# Designing a nanobody against 6-carboxy-5,6,7,8-tetrahydropterin synthase

The target is 6-carboxy-5,6,7,8-tetrahydropterin synthase from Bacillota.

Target sequence: MFEIAVKTRFAAAHFLSGYKGPCASLHGHTWQVEVTFKGQNLDHSGMLLDFKEVKEKVRNIVDELDHVNLNDLTPFQKGGEDNPTAENLARYIYRRLKLEFSAHEPFVKITAVRVWESPDASASYLEE

Starting nanobody, numbered sequentially along the chain: EVQLVESGGGLVQAGGSLRLSCVASGITIDKKLMAWYRQPPGNERDWVATIVGDLIYYADSVKGRFTVSRDNAKNTLYLQMNSLEPEDTATYYCWDQRRRIWGQGTLVTVSS

The two are predicted to dock like this:
Amino acid sequence: MFEIAVKTRFAAAHFLSGYKGPCASLHGHTWQVEVTFKGQNLDHSGMLLDFKEVKEKVRNIVDELDHVNLNDLTPFQKGGEDNPTAENLARYIYRRLKLEFSAHEPFVKITAVRVWESPDASASYLEE
Amino acid sequence: EVQLVESGGGLVQAGGSLRLSCVASGITIDKKLMAWYRQPPGNERDWVATIVGDLIYYADSVKGRFTVSRDNAKNTLYLQMNSLEPEDTATYYCWDQRRRIWGQGTLVTVSS
Repeated sequence: MFEIAVKTRFAAAHFLSGYKGPCASLHGHTWQVEVTFKGQNLDHSGMLLDFKEVKEKVRNIVDELDHVNLNDLTPFQKGGEDNPTAENLARYIYRRLKLEFSAHEPFVKITAVRVWESPDASASYLEE
Repeated sequence: EVQLVESGGGLVQAGGSLRLSCVASGITIDKKLMAWYRQPPGNERDWVATIVGDLIYYADSVKGRFTVSRDNAKNTLYLQMNSLEPEDTATYYCWDQRRRIWGQGTLVTVSS
């Protein structure tokens, strides 16, 4: 069993609806995202996945979140059910990336997305 | 020159149904993040629904009544609206999130 991971960052603002505190006001973070994949078998070049392909697909999704107010975007916008928390960001990014890597199943699977709201606090979304 | 053209709006009685279409040109909508918004008379645009690949998100106000779909062969996004209420009266817009492009809109009027 092999595991690979890639990290990237984006800058975005957010606020938490229905919350009483400083987080209810618009504020910004540099968010870090780590994406983890697992698989049993390497390709002919000795890779589980090409890091260039992985980084490109991850960046394309994360770039949609960069330099924006997250509360203006699916699924965090007014009228939806999700606040833009690190947990919900991790789940959203996971689900978006699963679409991008579905052609590699069952040989390689995305296993987790971890999102840091700050250098010392993170949330992960995993599917069993 | 990406263009989005909505159609299918009209007058319908409460409880009725309509299907809106958004024909895209200059892009392929397959796997793109596309959305429906609506603007009630005299109000701001409200989000209705989003589709990207197999992921579909609905605003709470339309969940269970509206269905988004697309036909990649026709490069067309659909919004099926059932159990329509007067509060659904609005101009409905198709939206390409990545390119920040709106269609011209199609008016839906739901009478009591």

All structures and binding effects here are computed estimates that only experiments could confirm.

## Met34→Ile

Does the Met34→Ile design bind the target more tightly than the starting nanobody does? Yes, it is predicted to bind more tightly. Neither side chain at this CDR1 position keeps a steady hold on the target, so the contacts do not explain the gain. This design becomes the baseline, the best so far and the basis for further changes.

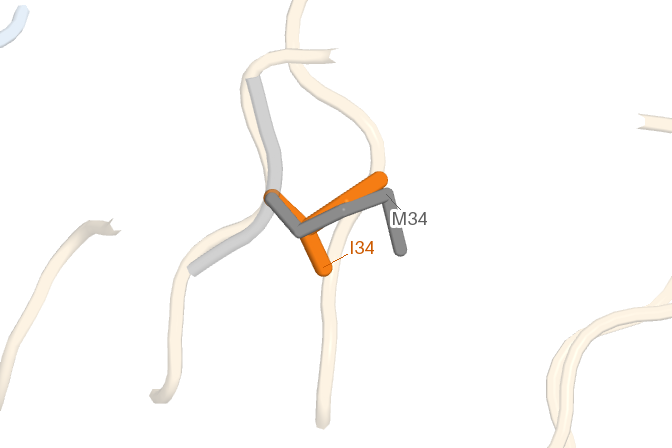
Met34→Ile, with the old side chain gray and the new one orange; target residues, blue in close-ups, are too distant to appear here. Each close-up shows one of several predicted models, with close polar atoms joined by dashes; a bond that most other predictions lack is treated as absent in the text.

## Gly53→Thr

Would you estimate that Gly53→Thr strengthens, weakens or preserves binding? It weakens it, by the computed estimate. In CDR2, threonine packs against target Leu99, which glycine only grazes, and binder Gln97 gains a hydrogen bond to the backbone of target Thr74. However, binder Arg98 loses its salt bridge with target Glu64, which may outweigh both gains. Gly53 stays.

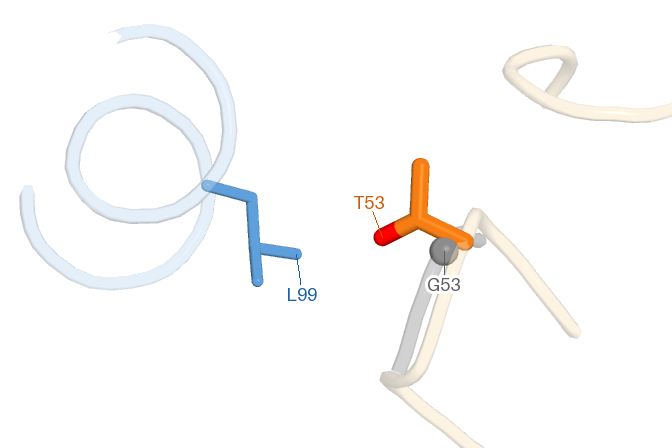
Gly53→Thr beside target Leu99.

## Leu33→Thr and Ala59→Tyr

What happens when the binder carries Leu33→Thr and Ala59→Tyr? Predicted binding deteriorates sharply. In CDR1, Leu33 brushes target Glu64, Thr74, Tyr92 and Arg96, while the shorter threonine reaches only Glu64. In CDR2, Tyr59 rests against target Gly79, but binder Asp60 loses its backbone hydrogen bond to that glycine.

Binder Arg98 also loses its bonds to target Asn60 and Glu64. The lost polar links may explain the drop, though neither change can be singled out. Both are discarded.

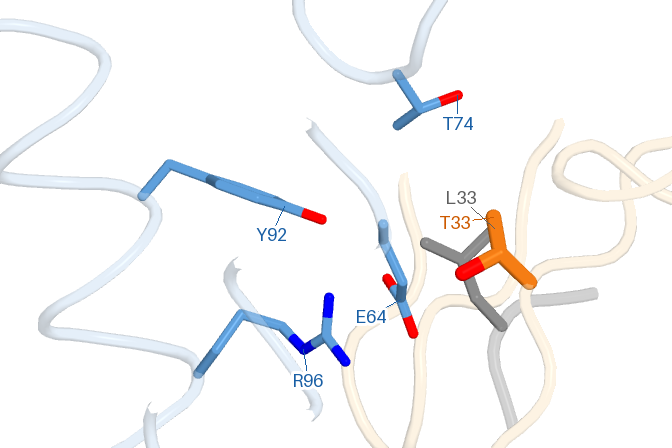
Leu33→Thr with target Glu64, Thr74, Tyr92 and Arg96.

## Leu33→Phe

Briefly, what does Leu33→Phe do to binding? It is predicted to impair it severely. Leucine's light contacts give way to a complex that cannot be modelled reliably. The rigid ring may not fit with the surrounding loops as they stand, and the baseline keeps Leu33.

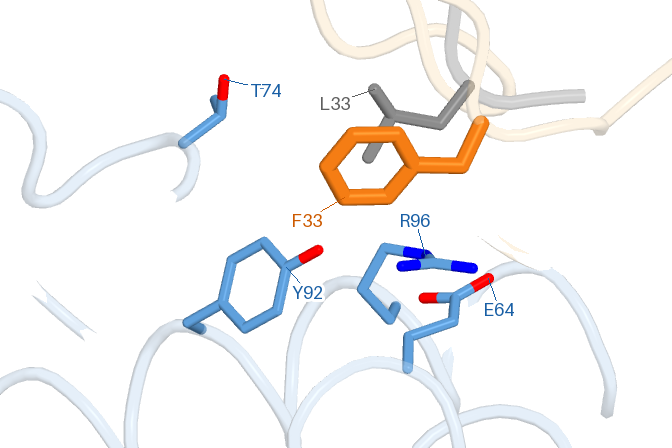
Leu33→Phe with target Glu64, Thr74, Tyr92 and Arg96.

## Gly53→Trp, Asp54→Phe and Arg98→Tyr

True or false: a design with Gly53→Trp, Asp54→Phe and Arg98→Tyr would outperform the baseline? False, it is expected to bind far less well. Two CDR2 residues that skim target Leu99 become bulky aromatics. CDR3 gives up the arginine that pairs with target Glu64 and hydrogen-bonds to the backbone of target Asn60. No dependable arrangement emerges, so crowding and the lost charge are only possible causes. The baseline stands.

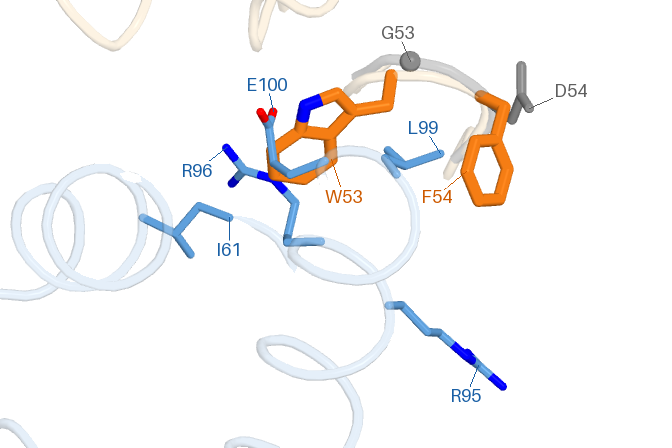
Gly53→Trp and Asp54→Phe laid onto the baseline's pose, with target Ile61, Arg95, Arg96, Leu99 and Glu100.

## Lys32→Arg and Tyr57→Trp

Can Lys32→Arg and Tyr57→Trp be regarded as beneficial for engaging the target? Yes, the pair is predicted to be beneficial. Position 32 in CDR1 has no lasting contact before or after. In CDR2, tryptophan lies against target Thr74, Pro75 and Tyr92, as tyrosine does, and its broader ring may cover them better.

Elsewhere, binder Leu33 replaces binder Leu55 in packing against target Arg96. Binder Gln97 gains hydrogen bonds to target Glu64 and Tyr92, while binder Arg98 loses its bond to target Asn60. Both changes enter the baseline, their separate contributions unknown.

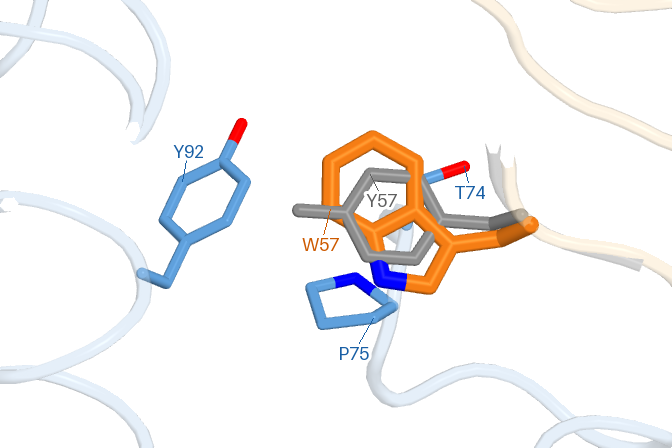
Tyr57→Trp with target Thr74, Pro75 and Tyr92.

## Asp30→Ser, Leu33→Val and Val52→Leu

Does a design with Asp30→Ser, Leu33→Val and Val52→Leu bind more tightly than the baseline? No, less tightly, as modelled. In CDR1, Ser30 newly grazes target Leu99, and Val33 packs against target Tyr92 as well as Arg96. In CDR2, Leu52 keeps target Arg96 but trades Leu99 for Tyr92 and Arg95.

Binder Trp57 exchanges target Thr74 for Asp82, binder Leu55 exchanges target Leu99 for Arg91, and framework Trp47 leaves target Gly79. The new contacts apparently fail to repay the lost ones, and none of the changes is kept.

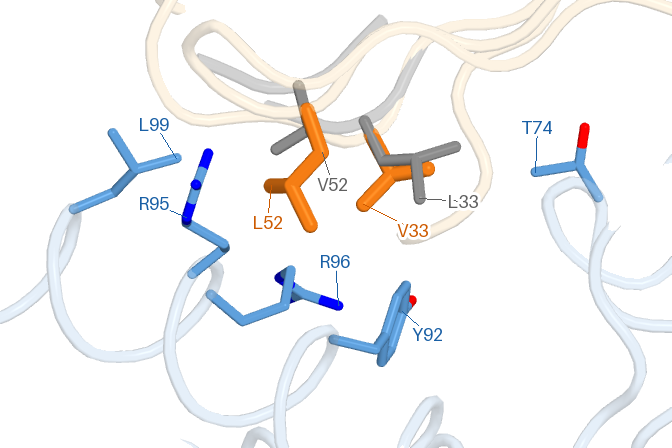
Val52→Leu and Leu33→Val, with the old binder laid onto the new pose, beside target Thr74, Tyr92, Arg95, Arg96 and Leu99.

## Lys31→Asn, Leu33→Phe and Gly53→Ala

What is your best estimate: do Lys31→Asn, Leu33→Phe and Gly53→Ala strengthen, weaken or preserve binding? They strengthen it, by the computed estimate. In CDR1, Lys31 only brushes target Leu99 and Glu100. Asparagine, whose amide can donate and accept hydrogen bonds, packs against Leu99 and bonds to target Glu100 and Arg96, with both backbones taking part. Phe33 leaves target Arg96 for Glu64, Leu73 and Pro75, and Ala53 lightly touches target Arg96 and Leu99.

The nanobody also shifts. Its Trp47 moves from target Gln77, Gly79 and Gly80 to Thr74, its Val52 reaches target Tyr92, and its Gln97 bonds to the backbone of target Glu64. Since Phe33 alone harms an earlier baseline, the ring's fit probably depends on the other changes around it. All three are carried forward.

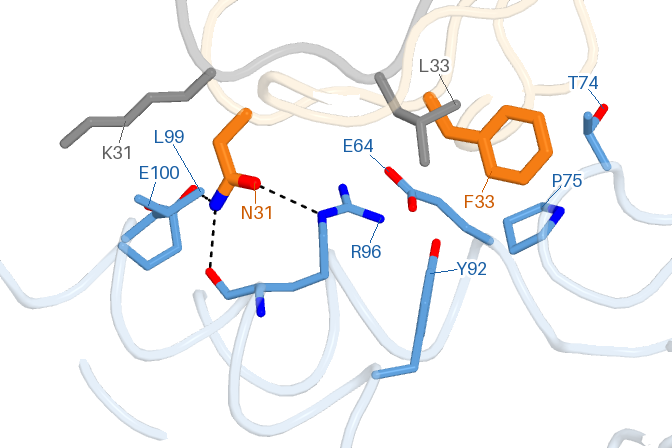
Lys31→Asn and Leu33→Phe with target Glu64, Thr74, Pro75, Tyr92, Arg96, Leu99 and Glu100.

## Asn31→Asp, Ala53→Thr and Arg100→Lys

What happens to binding with Asn31→Asp, Ala53→Thr and Arg100→Lys? It is predicted to deteriorate greatly, and the binder's placement becomes uncertain. Aspartate would bring negative charge toward target Glu100, and threonine would add bulk near target Leu99. Lysine may not reproduce the hydrogen bonds from Arg100, in CDR3, to the backbone of target Asp63 and Asp66. Any of these could be responsible, and the baseline is unchanged.

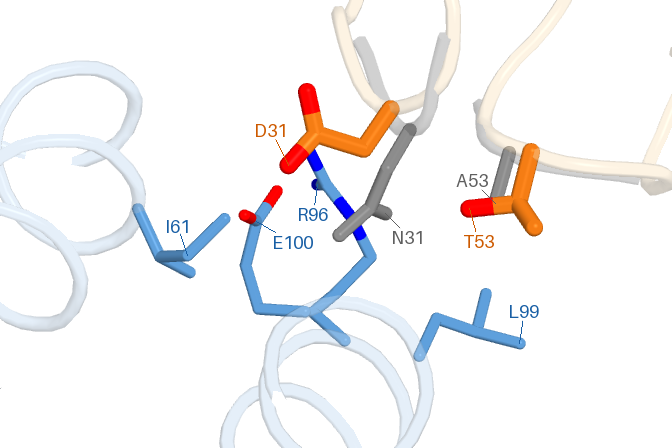
Asn31→Asp and Ala53→Thr laid onto the baseline's pose, with target Ile61, Arg96, Leu99 and Glu100.

## Arg100→Asp

In short, how does Arg100→Asp affect binding? It impairs it badly in the prediction, leaving no trustworthy complex. Aspartate's short, negative side chain cannot donate arginine's hydrogen bonds to the backbone of target Asp63 and Asp66, and this acidic stretch probably repels it. Arg100 stays.

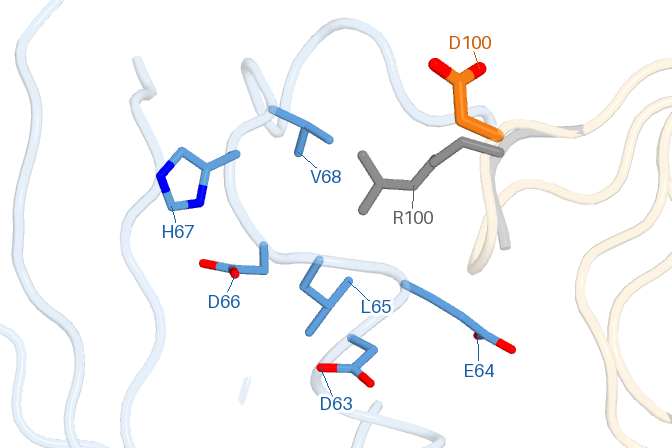
Arg100→Asp laid onto the baseline's pose, with target Asp63 through Val68.

## Phe33→Tyr and Arg100→Leu

True or false: Phe33→Tyr with Arg100→Leu would outperform the baseline? False, the design is predicted to underperform. Tyr33 keeps target Leu73 and Pro75 and adds hydrogen bonds to target Thr74, but no longer packs against Glu64. Leu100 loses arginine's backbone bonds and finds no steady partner. That loss may be the main cost, although tyrosine's own effect is unresolved. Neither change is adopted.

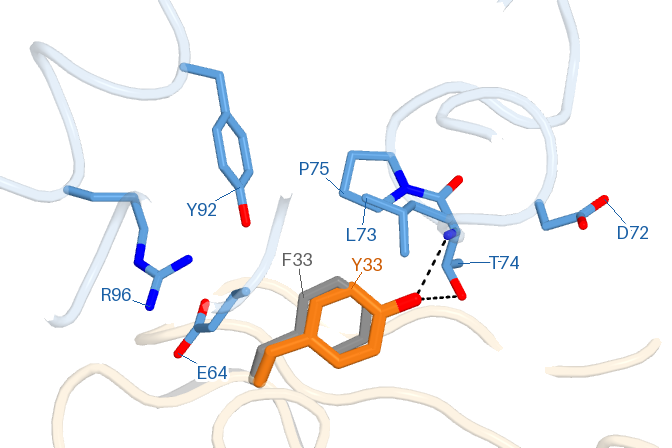
Phe33→Tyr with target Glu64, Asp72, Leu73, Thr74, Pro75, Tyr92 and Arg96.

## Arg100→His

Can Arg100→His be considered beneficial for binding? No, it is computed to be highly detrimental, and the binder cannot be placed with confidence. Histidine is shorter than arginine and mostly neutral, so it probably cannot bridge the backbone of target Asp63 and Asp66. The baseline retains arginine.

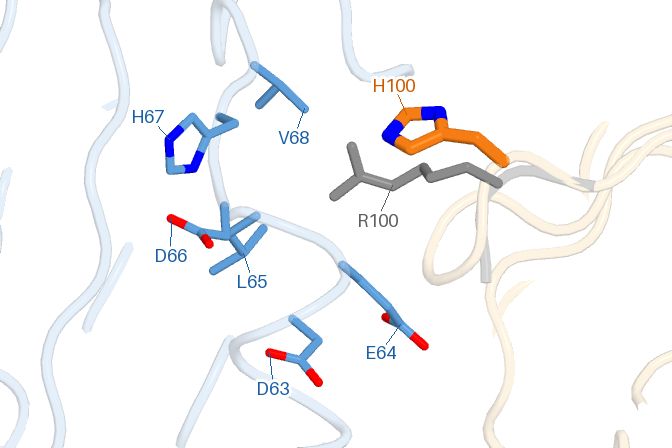
Arg100→His laid onto the baseline's pose, with target Asp63 through Val68.

## Asn31→Ser and Arg98→His

Does the design with Asn31→Ser and Arg98→His bind more tightly than the baseline? No, it is expected to bind less tightly. Of asparagine's contacts, Ser31 keeps only the bond from its own backbone to target Arg96. His98 bonds to target Asn60 and packs against it and Asp63, but lacks the salt bridge with target Glu64. A new bond from binder Arg100 to that glutamate's backbone seems insufficient compensation. Both changes are dropped.

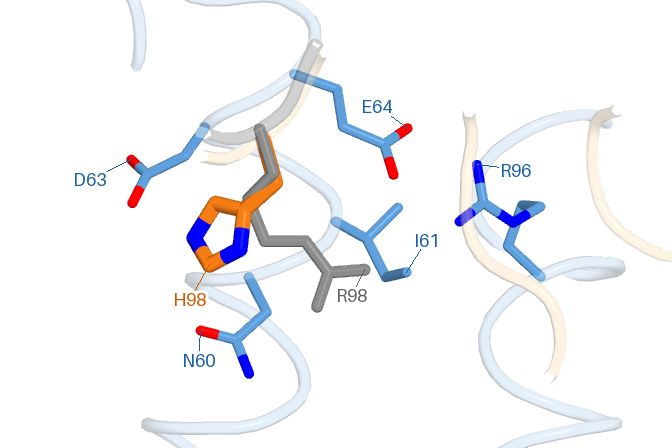
Arg98→His with target Asn60, Ile61, Asp63, Glu64 and Arg96.

## Asn31→Arg

Would you expect Asn31→Arg to strengthen, weaken or preserve binding? It roughly preserves it, by the computed estimate. Arginine keeps the backbone bond to target Arg96 and the packing against target Leu99. A salt bridge with target Glu100 replaces asparagine's other hydrogen bonds, apparently an even trade. Without a clear gain, Asn31 remains.

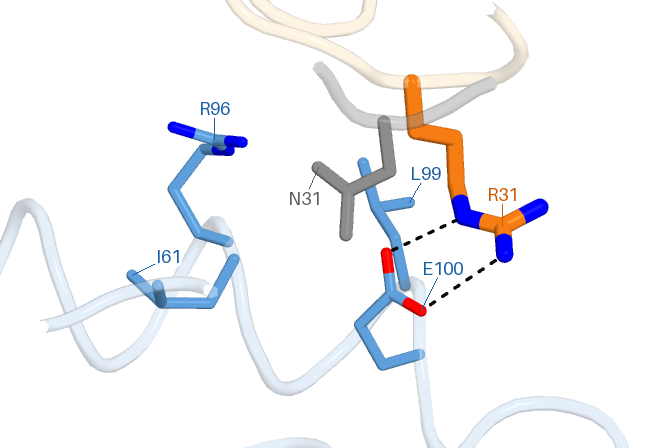
Asn31→Arg with target Ile61, Arg96, Leu99 and Glu100.

## Asn31→Asp and Ala53→Phe

What becomes of binding with Asn31→Asp and Ala53→Phe? Modelled binding falls steeply, with no reliable structure to inspect. Aspartate may repel target Glu100, asparagine's hydrogen-bond partner, and phenylalanine may crowd target Arg96 and Leu99, which alanine just touches. The effects cannot be separated, and the baseline holds.

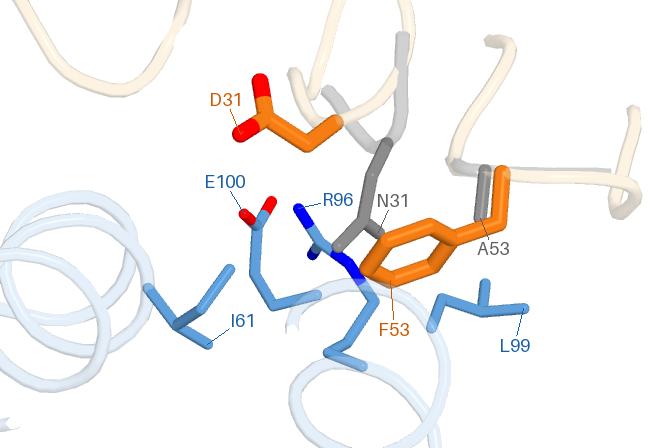
Asn31→Asp and Ala53→Phe laid onto the baseline's pose, with target Ile61, Arg96, Leu99 and Glu100.

## Gln97→Asn, Arg98→Leu and Arg100→Gly

Briefly, what do Gln97→Asn, Arg98→Leu and Arg100→Gly do to binding? They are predicted to impair it severely, and no convincing complex results. In the baseline, these CDR3 residues bond to the target backbone at Glu64, Asn60, Asp63 and Asp66. Shortening the glutamine and removing both arginines plausibly dismantles that network, along with the salt bridge to target Glu64. None is kept.

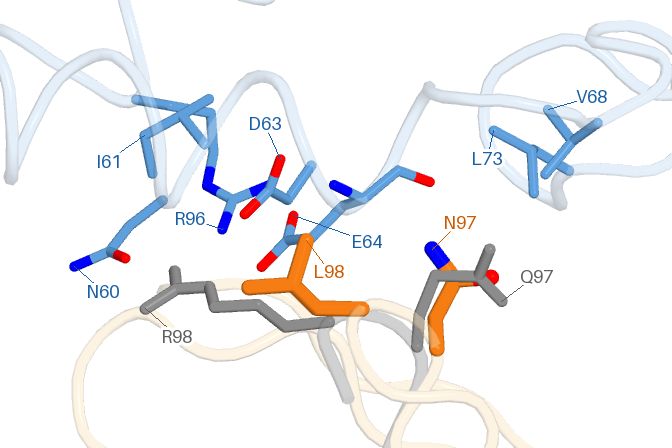
Arg98→Leu and Gln97→Asn laid onto the baseline's pose, with target Asn60, Ile61, Asp63, Glu64, Val68, Leu73 and Arg96.

## What this target wants from a binder

The best design carries Lys31→Asn, Lys32→Arg, Leu33→Phe, Met34→Ile, Gly53→Ala and Tyr57→Trp. It is predicted to bind far better than the start, with a confidently modelled interface.

Final sequence: EVQLVESGGGLVQAGGSLRLSCVASGITIDNRFIAWYRQPPGNERDWVATIVADLIWYADSVKGRFTVSRDNAKNTLYLQMNSLEPEDTATYYCWDQRRRIWGQGTLVTVSS

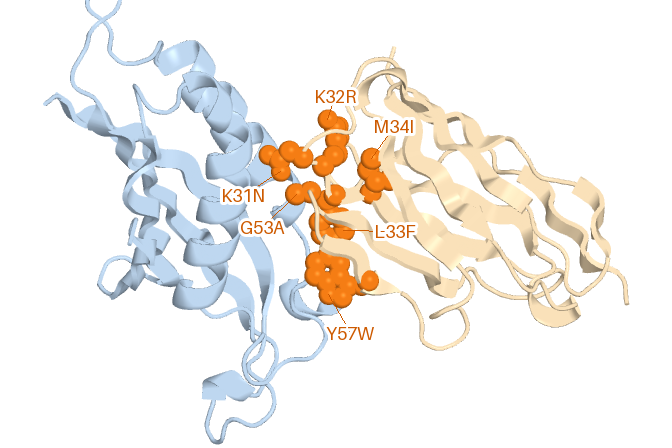
The whole final complex, target pale blue and binder pale orange, with side chains that differ from the start as orange spheres.

The predictions favor long hydrogen-bond donors in CDR3, namely Gln97, Arg98 and Arg100, facing the target's acidic stretch from Asn60 to Asp66. The evidence is clearest for Arg100, where both single replacements fare far worse. At binder position 31, asparagine or arginine serves about equally against target Arg96, Leu99 and Glu100.

The favored interface also sets the binder's aromatic Phe33, Trp47 and Trp57 against the target's Leu73 to Pro75 loop, although Phe33 succeeds only alongside other changes. Binder Thr50 hydrogen-bonds to target Thr74, and the binder's compact Val52 meets target Tyr92 and Arg96. Binder Ile34 helps without steady contact.

The predictions argue against giving up either of these CDR3 arginines or placing acidic side chains opposite the target's acidic residues. They also disfavor anything larger than alanine at binder position 53, though only threonine is tested there alone.